User: The target is a GIY-YIG domain-containing protein from the Patescibacteria group: MYFVYMIKNDFDKLYVGITEDLKNRLFYHNSKMGAEFTKGKAKFSMVFSEEYDTLMEARKREIQIKKWRRDKKEKLIDLYNKNISTKLSKHVDE

The starting binder is an antibody Fv: VH: EVQLQQSGAELVKPGASVKISCKASGYIFTFFTMNWVKQSRGKSLEWIGYINPYSGSTNYNQRFKGKATLTVDKSSSTAYIQLNSLTSEDSAVYYCARVDDPLSFAMAYWGQGTSVTVSS VL: DIVMTQTTSSLSASLGDRVTISCRASQDVFDYLNWYQQKPDGTVKLLLYYTSKLHSGVPSRFSGSGSGTDYSLTISNLEPEDIATYYCQQTFETPFTFGGGTKLEIK

Structure prediction before any mutation:
């Protein structure tokens, strides 16, 4: 089971990734940025996730999302926050 | 510094089992997937599978299901591979390898390898 | 399974040469292609990941390129320490498969 996810920090930096465990991965990101977190006081939060059965499916989706402009990524995050399906292309249309 | 220290060489008889250890240090063990790779003499590298040390969940190359079992001990930061029902085809060097970037799954840190010789 | 093919099994070159090692995938691997160096003593090191990204501490004379099914590793200005076998690996989908390897010898 694989998750395609996005995390955002207090400086509005957005990262796209894949993981098998969202909580452990978020903790890793915040630990890896420990020195930067202390200096910049940045903290990542999980703002989007989608679940996939296979790595191939997750990778194809991650590649697609990474190519999008920021405004389209934000539209996906908005759908996610509203509990609207994010996997239907008609909702995001690209 | 990231280090992966594997247990020593094994000389075993056909039908036996062996368990190889990979002791990790220099990083938080549960953050990174551990892979196992086989290399028979004079041949290419072959991926056996990986284990997520946080959850204990595994992903195996189908060719090694029933042959290999991957486990971890979080308290000692050690990953294990057990090989069962050994035959001469299992004679190889076995490596543990930690990913660096979960996006690429690139194996940035490798153990020194453990030679297994199955004597006929 | 995705099959990775390195058609050149061994290669001879002179110090200072530029060498290119090829790797072909049986299907698109979307740049999830890594390169490893295995020294004669069995030591394995990551050189490049994600096609062209240089791993920390790897000399800049190593570079990677390619897309789709066709990828390559280029070593410029060969040095004696480059005597090794070079493996490509795809990590697009499990099982993560390796090429057959290309053994580089320096004349």
């Amino acid at each position: 089971m694989y998750f395609v996810y996005m995390i955002k920090n207090d400086f509005d930096k957005l990262y796209v990734g894949i993981t098998e465990d969202l909580k452990n991965r978020l903790f890793y990101h915040n630990s890896k940025m420990g020195a930067e977190f202390t200096k910049g006081k940045a903290k990542f939060s999980m703002v989007f996730s989608e679940e996939y059965d296979t790595l191939m499916e997750a990778r194809k989706r991650e590649i697609q999302i990474k190519k999008w402009r920021r405004d389209k990524k934000e539209k996906l995050i908005d759908l996610y926050n509203k509990n609207i399906s994010t996997k239907l292309s008609k909702h995001v249309d690209e | 510094e990231v280090q992966l220290q594997q247990s020593g060489a094994e000389l075993v008889k056909p039908g036996a089992s062996v368990k190889i250890s990979c002791k990790a240090s220099g990083y938080i063990f549960t953050f990174f997937t551990m892979n196992w790779v086989k290399q028979s003499r004079g041949k290419s590298l072959e991926w056996i599978g990986y284990i997520n040390p946080y959850s204990g969940s595994t992903n195996y190359n189908q060719r090694f299901k029933g042959k290999a079992t991957l486990t971890v001990d979080k308290s000692s930061s050690t990953a294990y591979i057990q090989l069962n029902s050994l035959t001469s085809e299992d004679s190889a060097v076995y490596y543990c390898a930690r990913v660096d970037d979960p996006l690429s799954f690139a194996m940035a840190y490798w153990g020194q390898g453990t030679s297994v010789t199955v004597s006929s | 399974d995705i099959v990775m093919t390195q058609t050149t099994s061994s290669l001879s070159a002179s110090l200072g040469d530029r060498v290119t090692i090829s790797c072909r995938a049986s299907q698109d691997v979307f740049d999830y292609l890594n390169w490893y160096q295995q020294k004669p003593d069995g030591t394995v090191k990551l050189l490049l990941y994600y096609t062209s990204k240089l791993h920390s501490g790897v000399p800049s004379r190593f570079s990677g390129s390619g897309s789709g099914t066709d990828y390559s590793l280029t070593i410029s200005n060969l040095e004696p320490e480059d005597i090794a076998t070079y493996y490509c690996q795809q990590t697009f989908e499990t099982p993560f498969t390796f090429g057959g390897g290309t053994k580089l010898e320096i004349k």

Where do they meet?

Expert: The site includes helical stretches at Asn24 to Ser31 and Leu55 to Ile63, strand residues such as Tyr2 and Gly17, and loop residues Glu20 and Asp21. Unprefixed residues are the target's; H: and L: mark the binder's heavy and light chains, each numbered sequentially. All structures and outcomes here are computed, not measured.

User: H:Phe31 in CDR-H1 rests against Phe27, Tyr28 and Ser31. Is H:Phe31→Met tolerated without loss of predicted affinity?

Expert: No, predicted affinity is lost. The mutant has no reliable pose, so its contacts are unknown, but flexible methionine may suit this aromatic patch less than a ring.

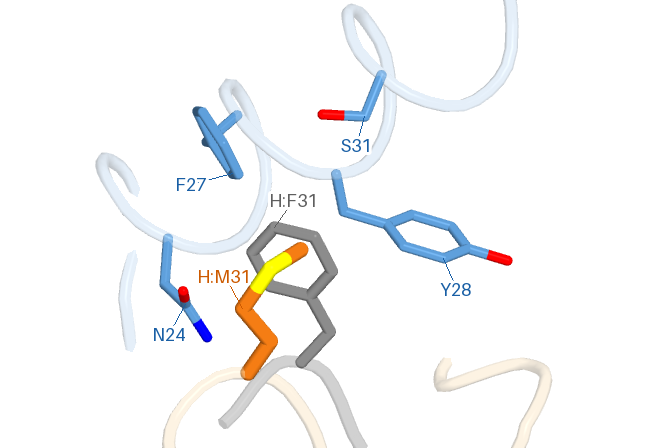
H:Phe31→Met beside Phe27 and Tyr28, with the old side chain gray, the new one orange and target residues blue. Here and below, any dashes link polar atoms that lie close in one sampled model; the discussion ignores those that don't recur across predictions.

User: L:Phe92 in CDR-L3 lies against Met56, Arg59 and Lys60, its backbone hydrogen-bonding to Arg59. Does L:Phe92→Glu make a weaker predicted binder?

Expert: Yes, a far weaker one in the model, with no dependable pose. Despite the nearby positive charges, this spot probably favors nonpolar cover for methionine and the basic residues' hydrocarbon stems.

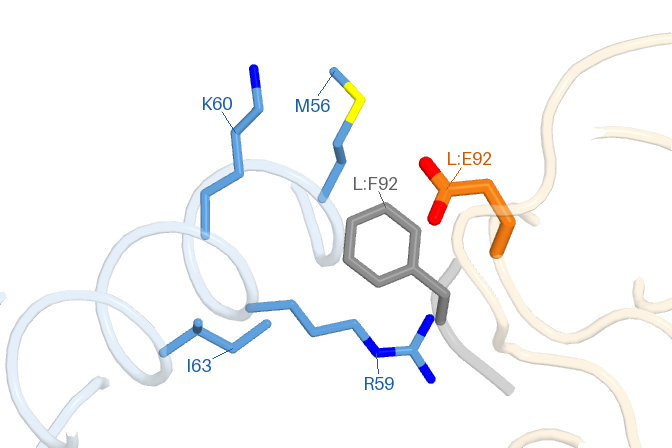
L:Phe92→Glu with Met56, Arg59 and Lys60.

User: Return to the H:Phe31 ring on Phe27 and Tyr28. Classify predicted binding with H:Phe31→Thr as increased, decreased or unchanged.

Expert: Decreased, and the modelled pose is again uncertain. Since methionine also falls short, the broad, flat ring seems to matter.

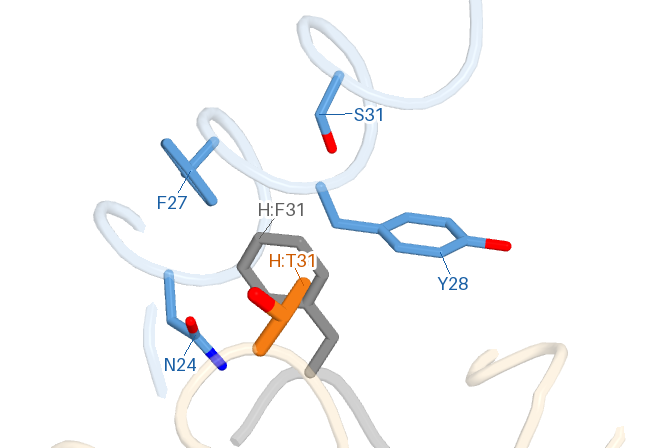
H:Phe31→Thr with Phe27, Tyr28 and Ser31.

User: In CDR-H3, H:Leu103 contacts Gly17 and makes a backbone hydrogen bond to Arg59, which H:Ser104 only grazes. Is H:Leu103→Asp + H:Ser104→Thr a downgrade?

Expert: No, a predicted upgrade, and the new incumbent, meaning the best design so far. H:Asp103 keeps the backbone bond and forms salt bridges with Arg59 and Lys66, despite sitting near Glu62. H:Thr104 makes no lasting contact, while H:Asp101 pairs with Arg25. Charge matching plausibly helps, though neither change is tested alone.

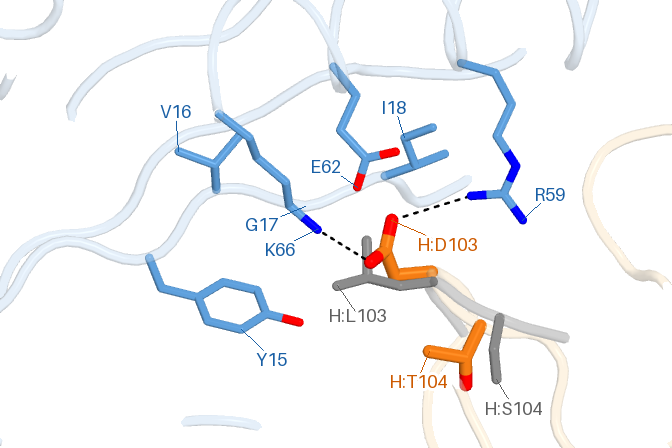
H:Leu103→Asp + H:Ser104→Thr with Gly17, Arg59, Glu62 and Lys66.

User: L:Tyr32 in CDR-L1 leans on Arg59 and Ile63 and hydrogen-bonds to Glu62. Does L:Tyr32→Ile improve predicted binding?

Expert: Yes, a predicted improvement, and it becomes the incumbent. L:Ile32 keeps only the Arg59 contact. H:Asp103 trades its Arg59 salt bridge for packing on Gly17, the H:Thr104 backbone bonds to Arg59, and L:Phe30 reaches Lys60. A smaller side chain may let neighboring loops settle better.

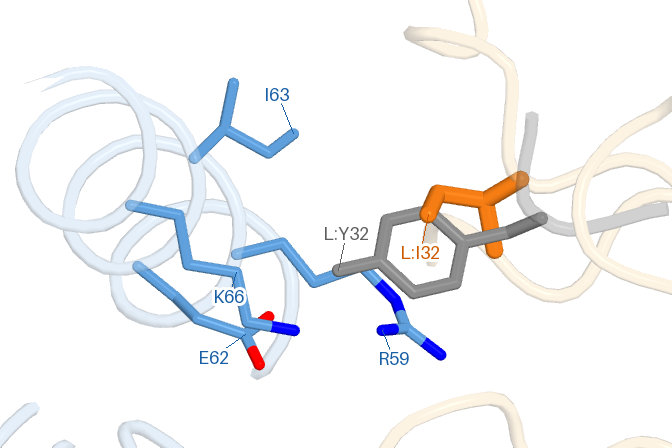
L:Tyr32→Ile with Arg59, Glu62 and Ile63.

User: H:Phe32 in CDR-H1 packs against Tyr28. Is H:Phe32→Trp tolerated without loss of predicted affinity?

Expert: No, modelled affinity drops. Tryptophan still meets Tyr28, but H:Asp103 leaves Gly17 and H:Thr104 loses its Arg59 bond. The larger ring may displace CDR-H3.

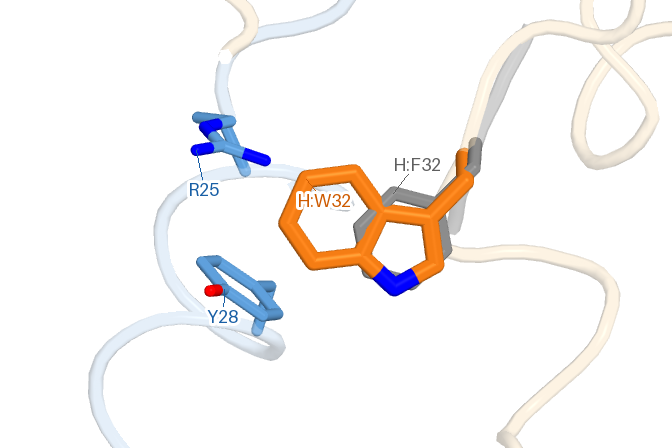
H:Phe32→Trp with Arg25 and Tyr28.

User: The H:Thr104 backbone bonds to Arg59, and L:Phe92 covers Met56, Arg59 and Lys60. Does H:Thr104→Tyr + L:Phe92→Met weaken predicted binding?

Expert: Not weaker, just about equivalent in the prediction, so the incumbent stays. H:Tyr104 lies against Ile18, Thr19 and Arg25 without the Arg59 bond, and L:Met92 keeps Arg59 and Lys60 but not Met56. Gains and losses may cancel.

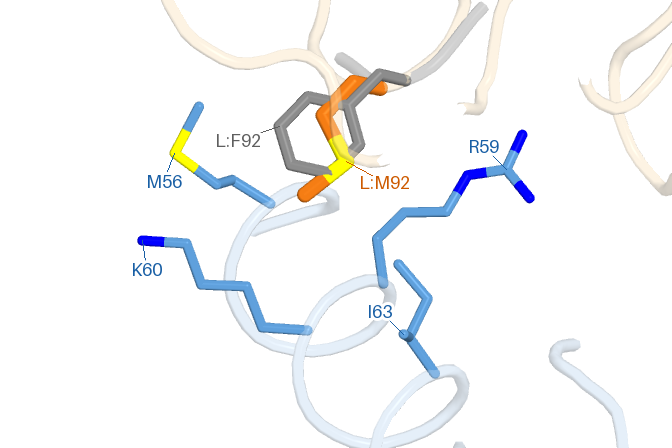
L:Phe92→Met with Met56, Arg59 and Lys60.

User: H:Ser55 in CDR-H2 has no stable target contact. Classify the predicted effect of H:Ser55→Ala on binding.

Expert: Essentially unchanged in the model, and not carried forward. Alanine makes no stable contact either, so the hydroxyl appears dispensable.

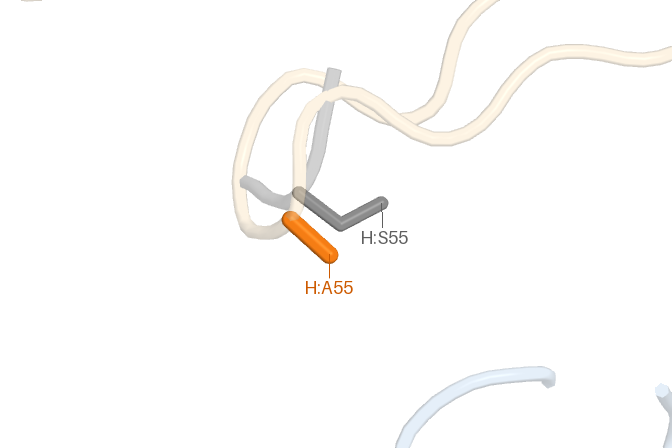
H:Ser55→Ala, with no target residue near enough to draw.

User: H:Tyr50 in CDR-H2 hydrogen-bonds to Tyr2 and Glu20 and rests on the latter. Should H:Tyr50→Glu be considered a downgrade?

Expert: Yes, a predicted downgrade. Both bonds disappear, and the new carboxylate sits near Glu20, where like charges probably repel.

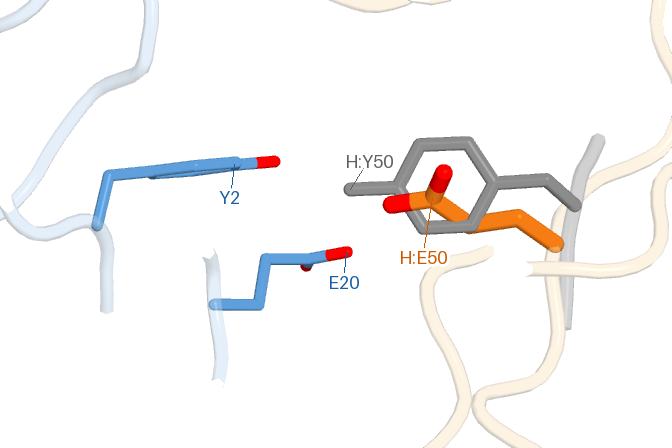
H:Tyr50→Glu with Tyr2 and Glu20.

User: H:Pro102 in CDR-H3 sits against Arg25. Does H:Pro102→Gln represent an improvement?

Expert: Yes, predicted binding improves, making this the incumbent. Glutamine only brushes Arg25, but the H:Asp101 backbone now bonds to that arginine, H:Asp103 packs against Ile18, and H:Asn52 bonds to Asp21. Removing proline's backbone constraint may let the loop fit better.

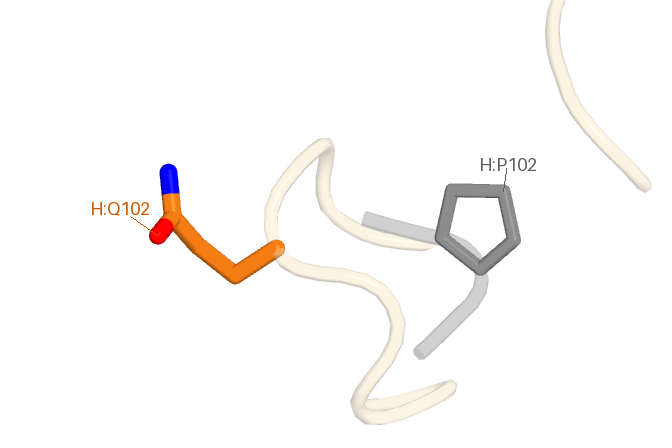
H:Pro102→Gln, with the old binder laid onto the new pose and no target residue near enough to draw.

User: H:Thr104 still holds Arg59 through its backbone. Is H:Thr104→Ala tolerated without loss of predicted affinity?

Expert: No, computed affinity falls. Alanine just grazes Ile18, and the backbone bond goes. H:Asp103 regains an Arg59 salt bridge but loses Tyr5 and Gly17. With tyrosine here, the paired mutant also loses the bond yet holds level, so perhaps alanine is too small to support the loop or compensate with packing.

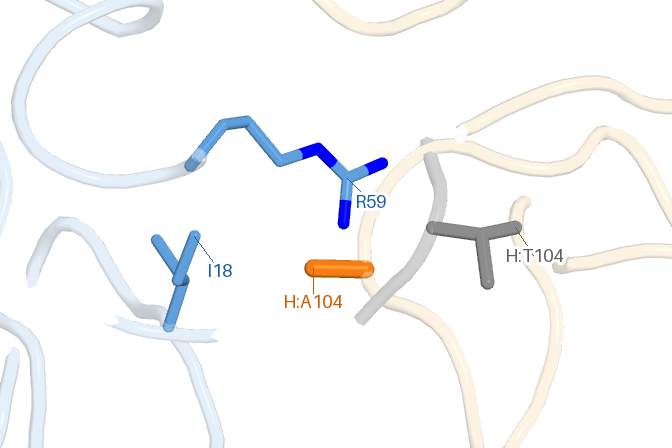
H:Thr104→Ala with Ile18 and Arg59.

User: H:Phe105 in CDR-H3 now only skims Tyr2, Ile18, Leu55 and Arg59. Does H:Phe105→Ile make a weaker predicted binder?

Expert: Yes, weaker in the model. Isoleucine does pack against Leu55 and Arg59, but H:Asp101 loses Tyr28. The ring may shape the loop more than it grips the target.

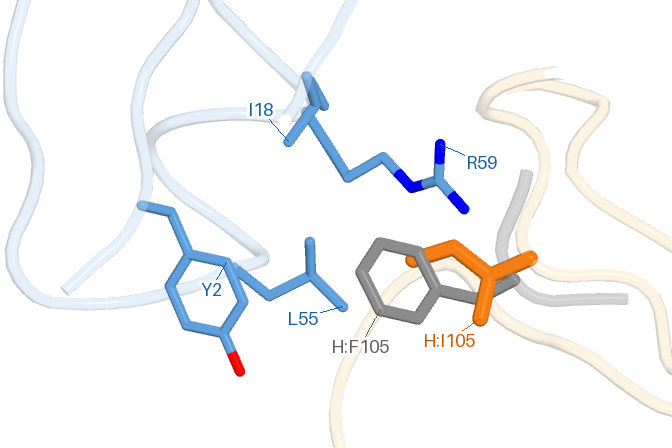
H:Phe105→Ile with Tyr2, Ile18, Leu55 and Arg59.

User: H:Asp103 now forms a salt bridge with Arg25, contacts Gly17, and hydrogen-bonds to Tyr5, the Ile18 backbone and, through its own backbone, Arg59. L:Phe96 in CDR-L3 touches Leu55. Classify predicted binding for H:Asp103→Leu + L:Phe96→Val.

Expert: Sharply decreased in the prediction. Leucine merely rests against Arg25, and valine has no lasting contact. Losing the polar network is a likely cause, but the shorter side chain at L:96 may share the blame.

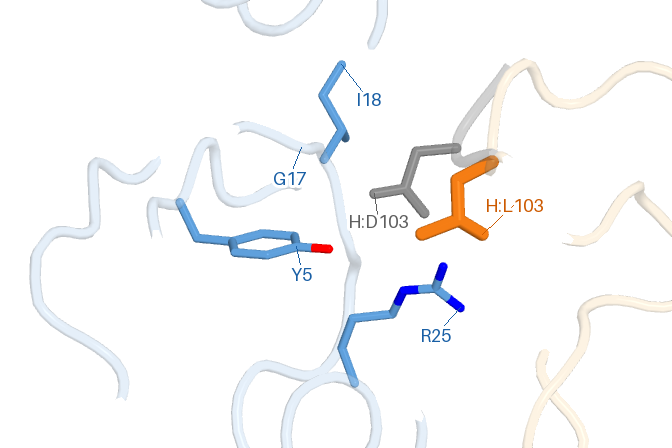
H:Asp103→Leu with Tyr5, Gly17, Ile18 and Arg25.

User: H:Tyr54 in CDR-H2 lies on Asp21 and Asn24. Is H:Tyr54→His a downgrade from the incumbent?

Expert: No, a predicted lateral move, and the incumbent stays. Histidine keeps Asn24 and hydrogen-bonds to Asp21, so either polar ring seems to serve.

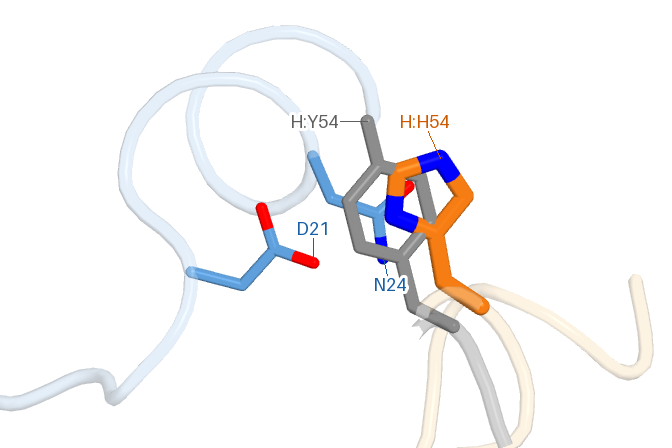
H:Tyr54→His with Asp21 and Asn24.

User: L:Phe92 still covers Met56, Arg59 and Lys60. Does L:Phe92→Glu improve predicted binding on the present incumbent?

Expert: No, a predicted regression. This time a pose is available, and glutamate retains only Arg59, with no salt bridge. That supports a preference for nonpolar bulk here.

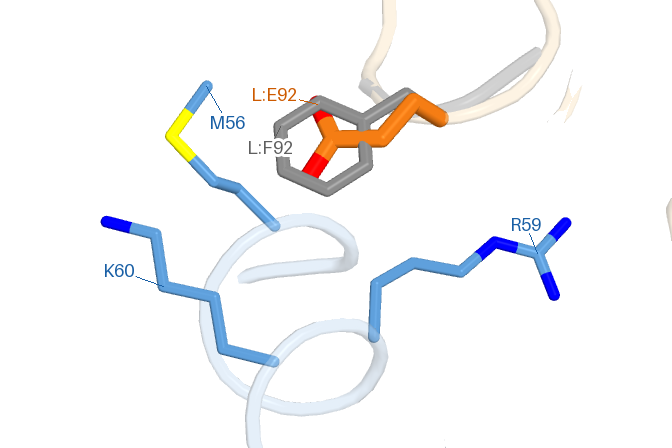
L:Phe92→Glu with Met56, Arg59 and Lys60.

User: H:Asp103 engages Tyr5, Gly17, Ile18, Arg25 and Arg59. Is H:Asp103→Glu tolerated without loss of predicted affinity?

Expert: Yes, with modelled affinity about unchanged, so aspartate stays. Glutamate preserves the hydrogen bonds and salt bridge and reaches Tyr15, but nears Glu62, while H:Asn52 loses Asp21. The carboxylate seems to matter more than its reach.

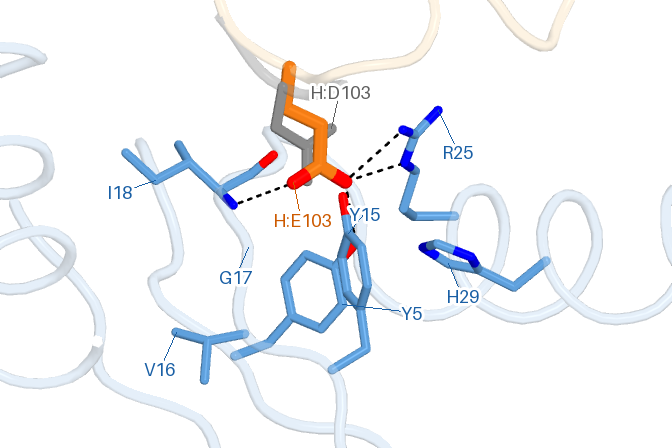
H:Asp103→Glu with Tyr5, Tyr15, Ile18 and Arg25.

User: L:Tyr50 in CDR-L2 makes only glancing contact with Ile63. Does L:Tyr50→Val weaken predicted binding?

Expert: Not weaker, just roughly equivalent as modelled, and not adopted. Valine has no steady contact and L:Ile32 slips off Ile63, suggesting this edge contributes little.

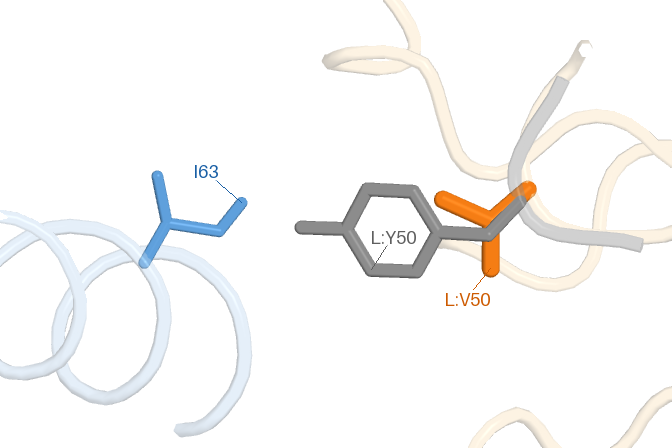
L:Tyr50→Val with Ile63.

User: Which design is best overall, and what does this target want?

Expert: The best carries H:Pro102→Gln + H:Leu103→Asp + H:Ser104→Thr + L:Tyr32→Ile. It is predicted to bind far better than the start, with a confidently modelled interface.

Its sequence is: VH: EVQLQQSGAELVKPGASVKISCKASGYIFTFFTMNWVKQSRGKSLEWIGYINPYSGSTNYNQRFKGKATLTVDKSSSTAYIQLNSLTSEDSAVYYCARVDDQDTFAMAYWGQGTSVTVSS VL: DIVMTQTTSSLSASLGDRVTISCRASQDVFDILNWYQQKPDGTVKLLLYYTSKLHSGVPSRFSGSGSGTDYSLTISNLEPEDIATYYCQQTFETPFTFGGGTKLEIK

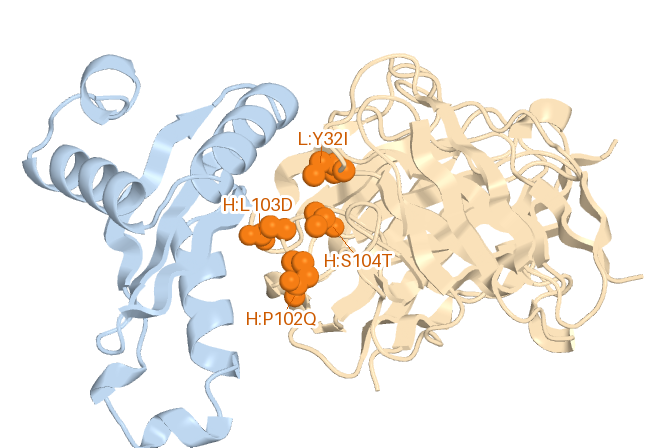
The whole final complex, target pale blue and binder pale orange, with side chains that differ from the start as orange spheres.

The predictions favor an acidic side chain at H:103, facing Tyr5, Arg25 and the Ile18 backbone. Around it they prefer glutamine over proline at H:102, threonine over alanine at H:104 and phenylalanine over isoleucine at H:105, probably for loop shape.

On the helices, they favor phenylalanine at H:31 and H:32 against the Phe27 and Tyr28 patch, nonpolar bulk at L:92 over Met56, Arg59 and Lys60, and isoleucine rather than tyrosine at L:32. At H:50 they favor tyrosine, bonding to Tyr2 and Glu20. H:54, H:55 and L:50 accept the substitutions tried.

They disfavor glutamate at H:50 or L:92, losing the ring at H:31, enlarging it at H:32, and giving up the H:103 acid together with the L:96 ring.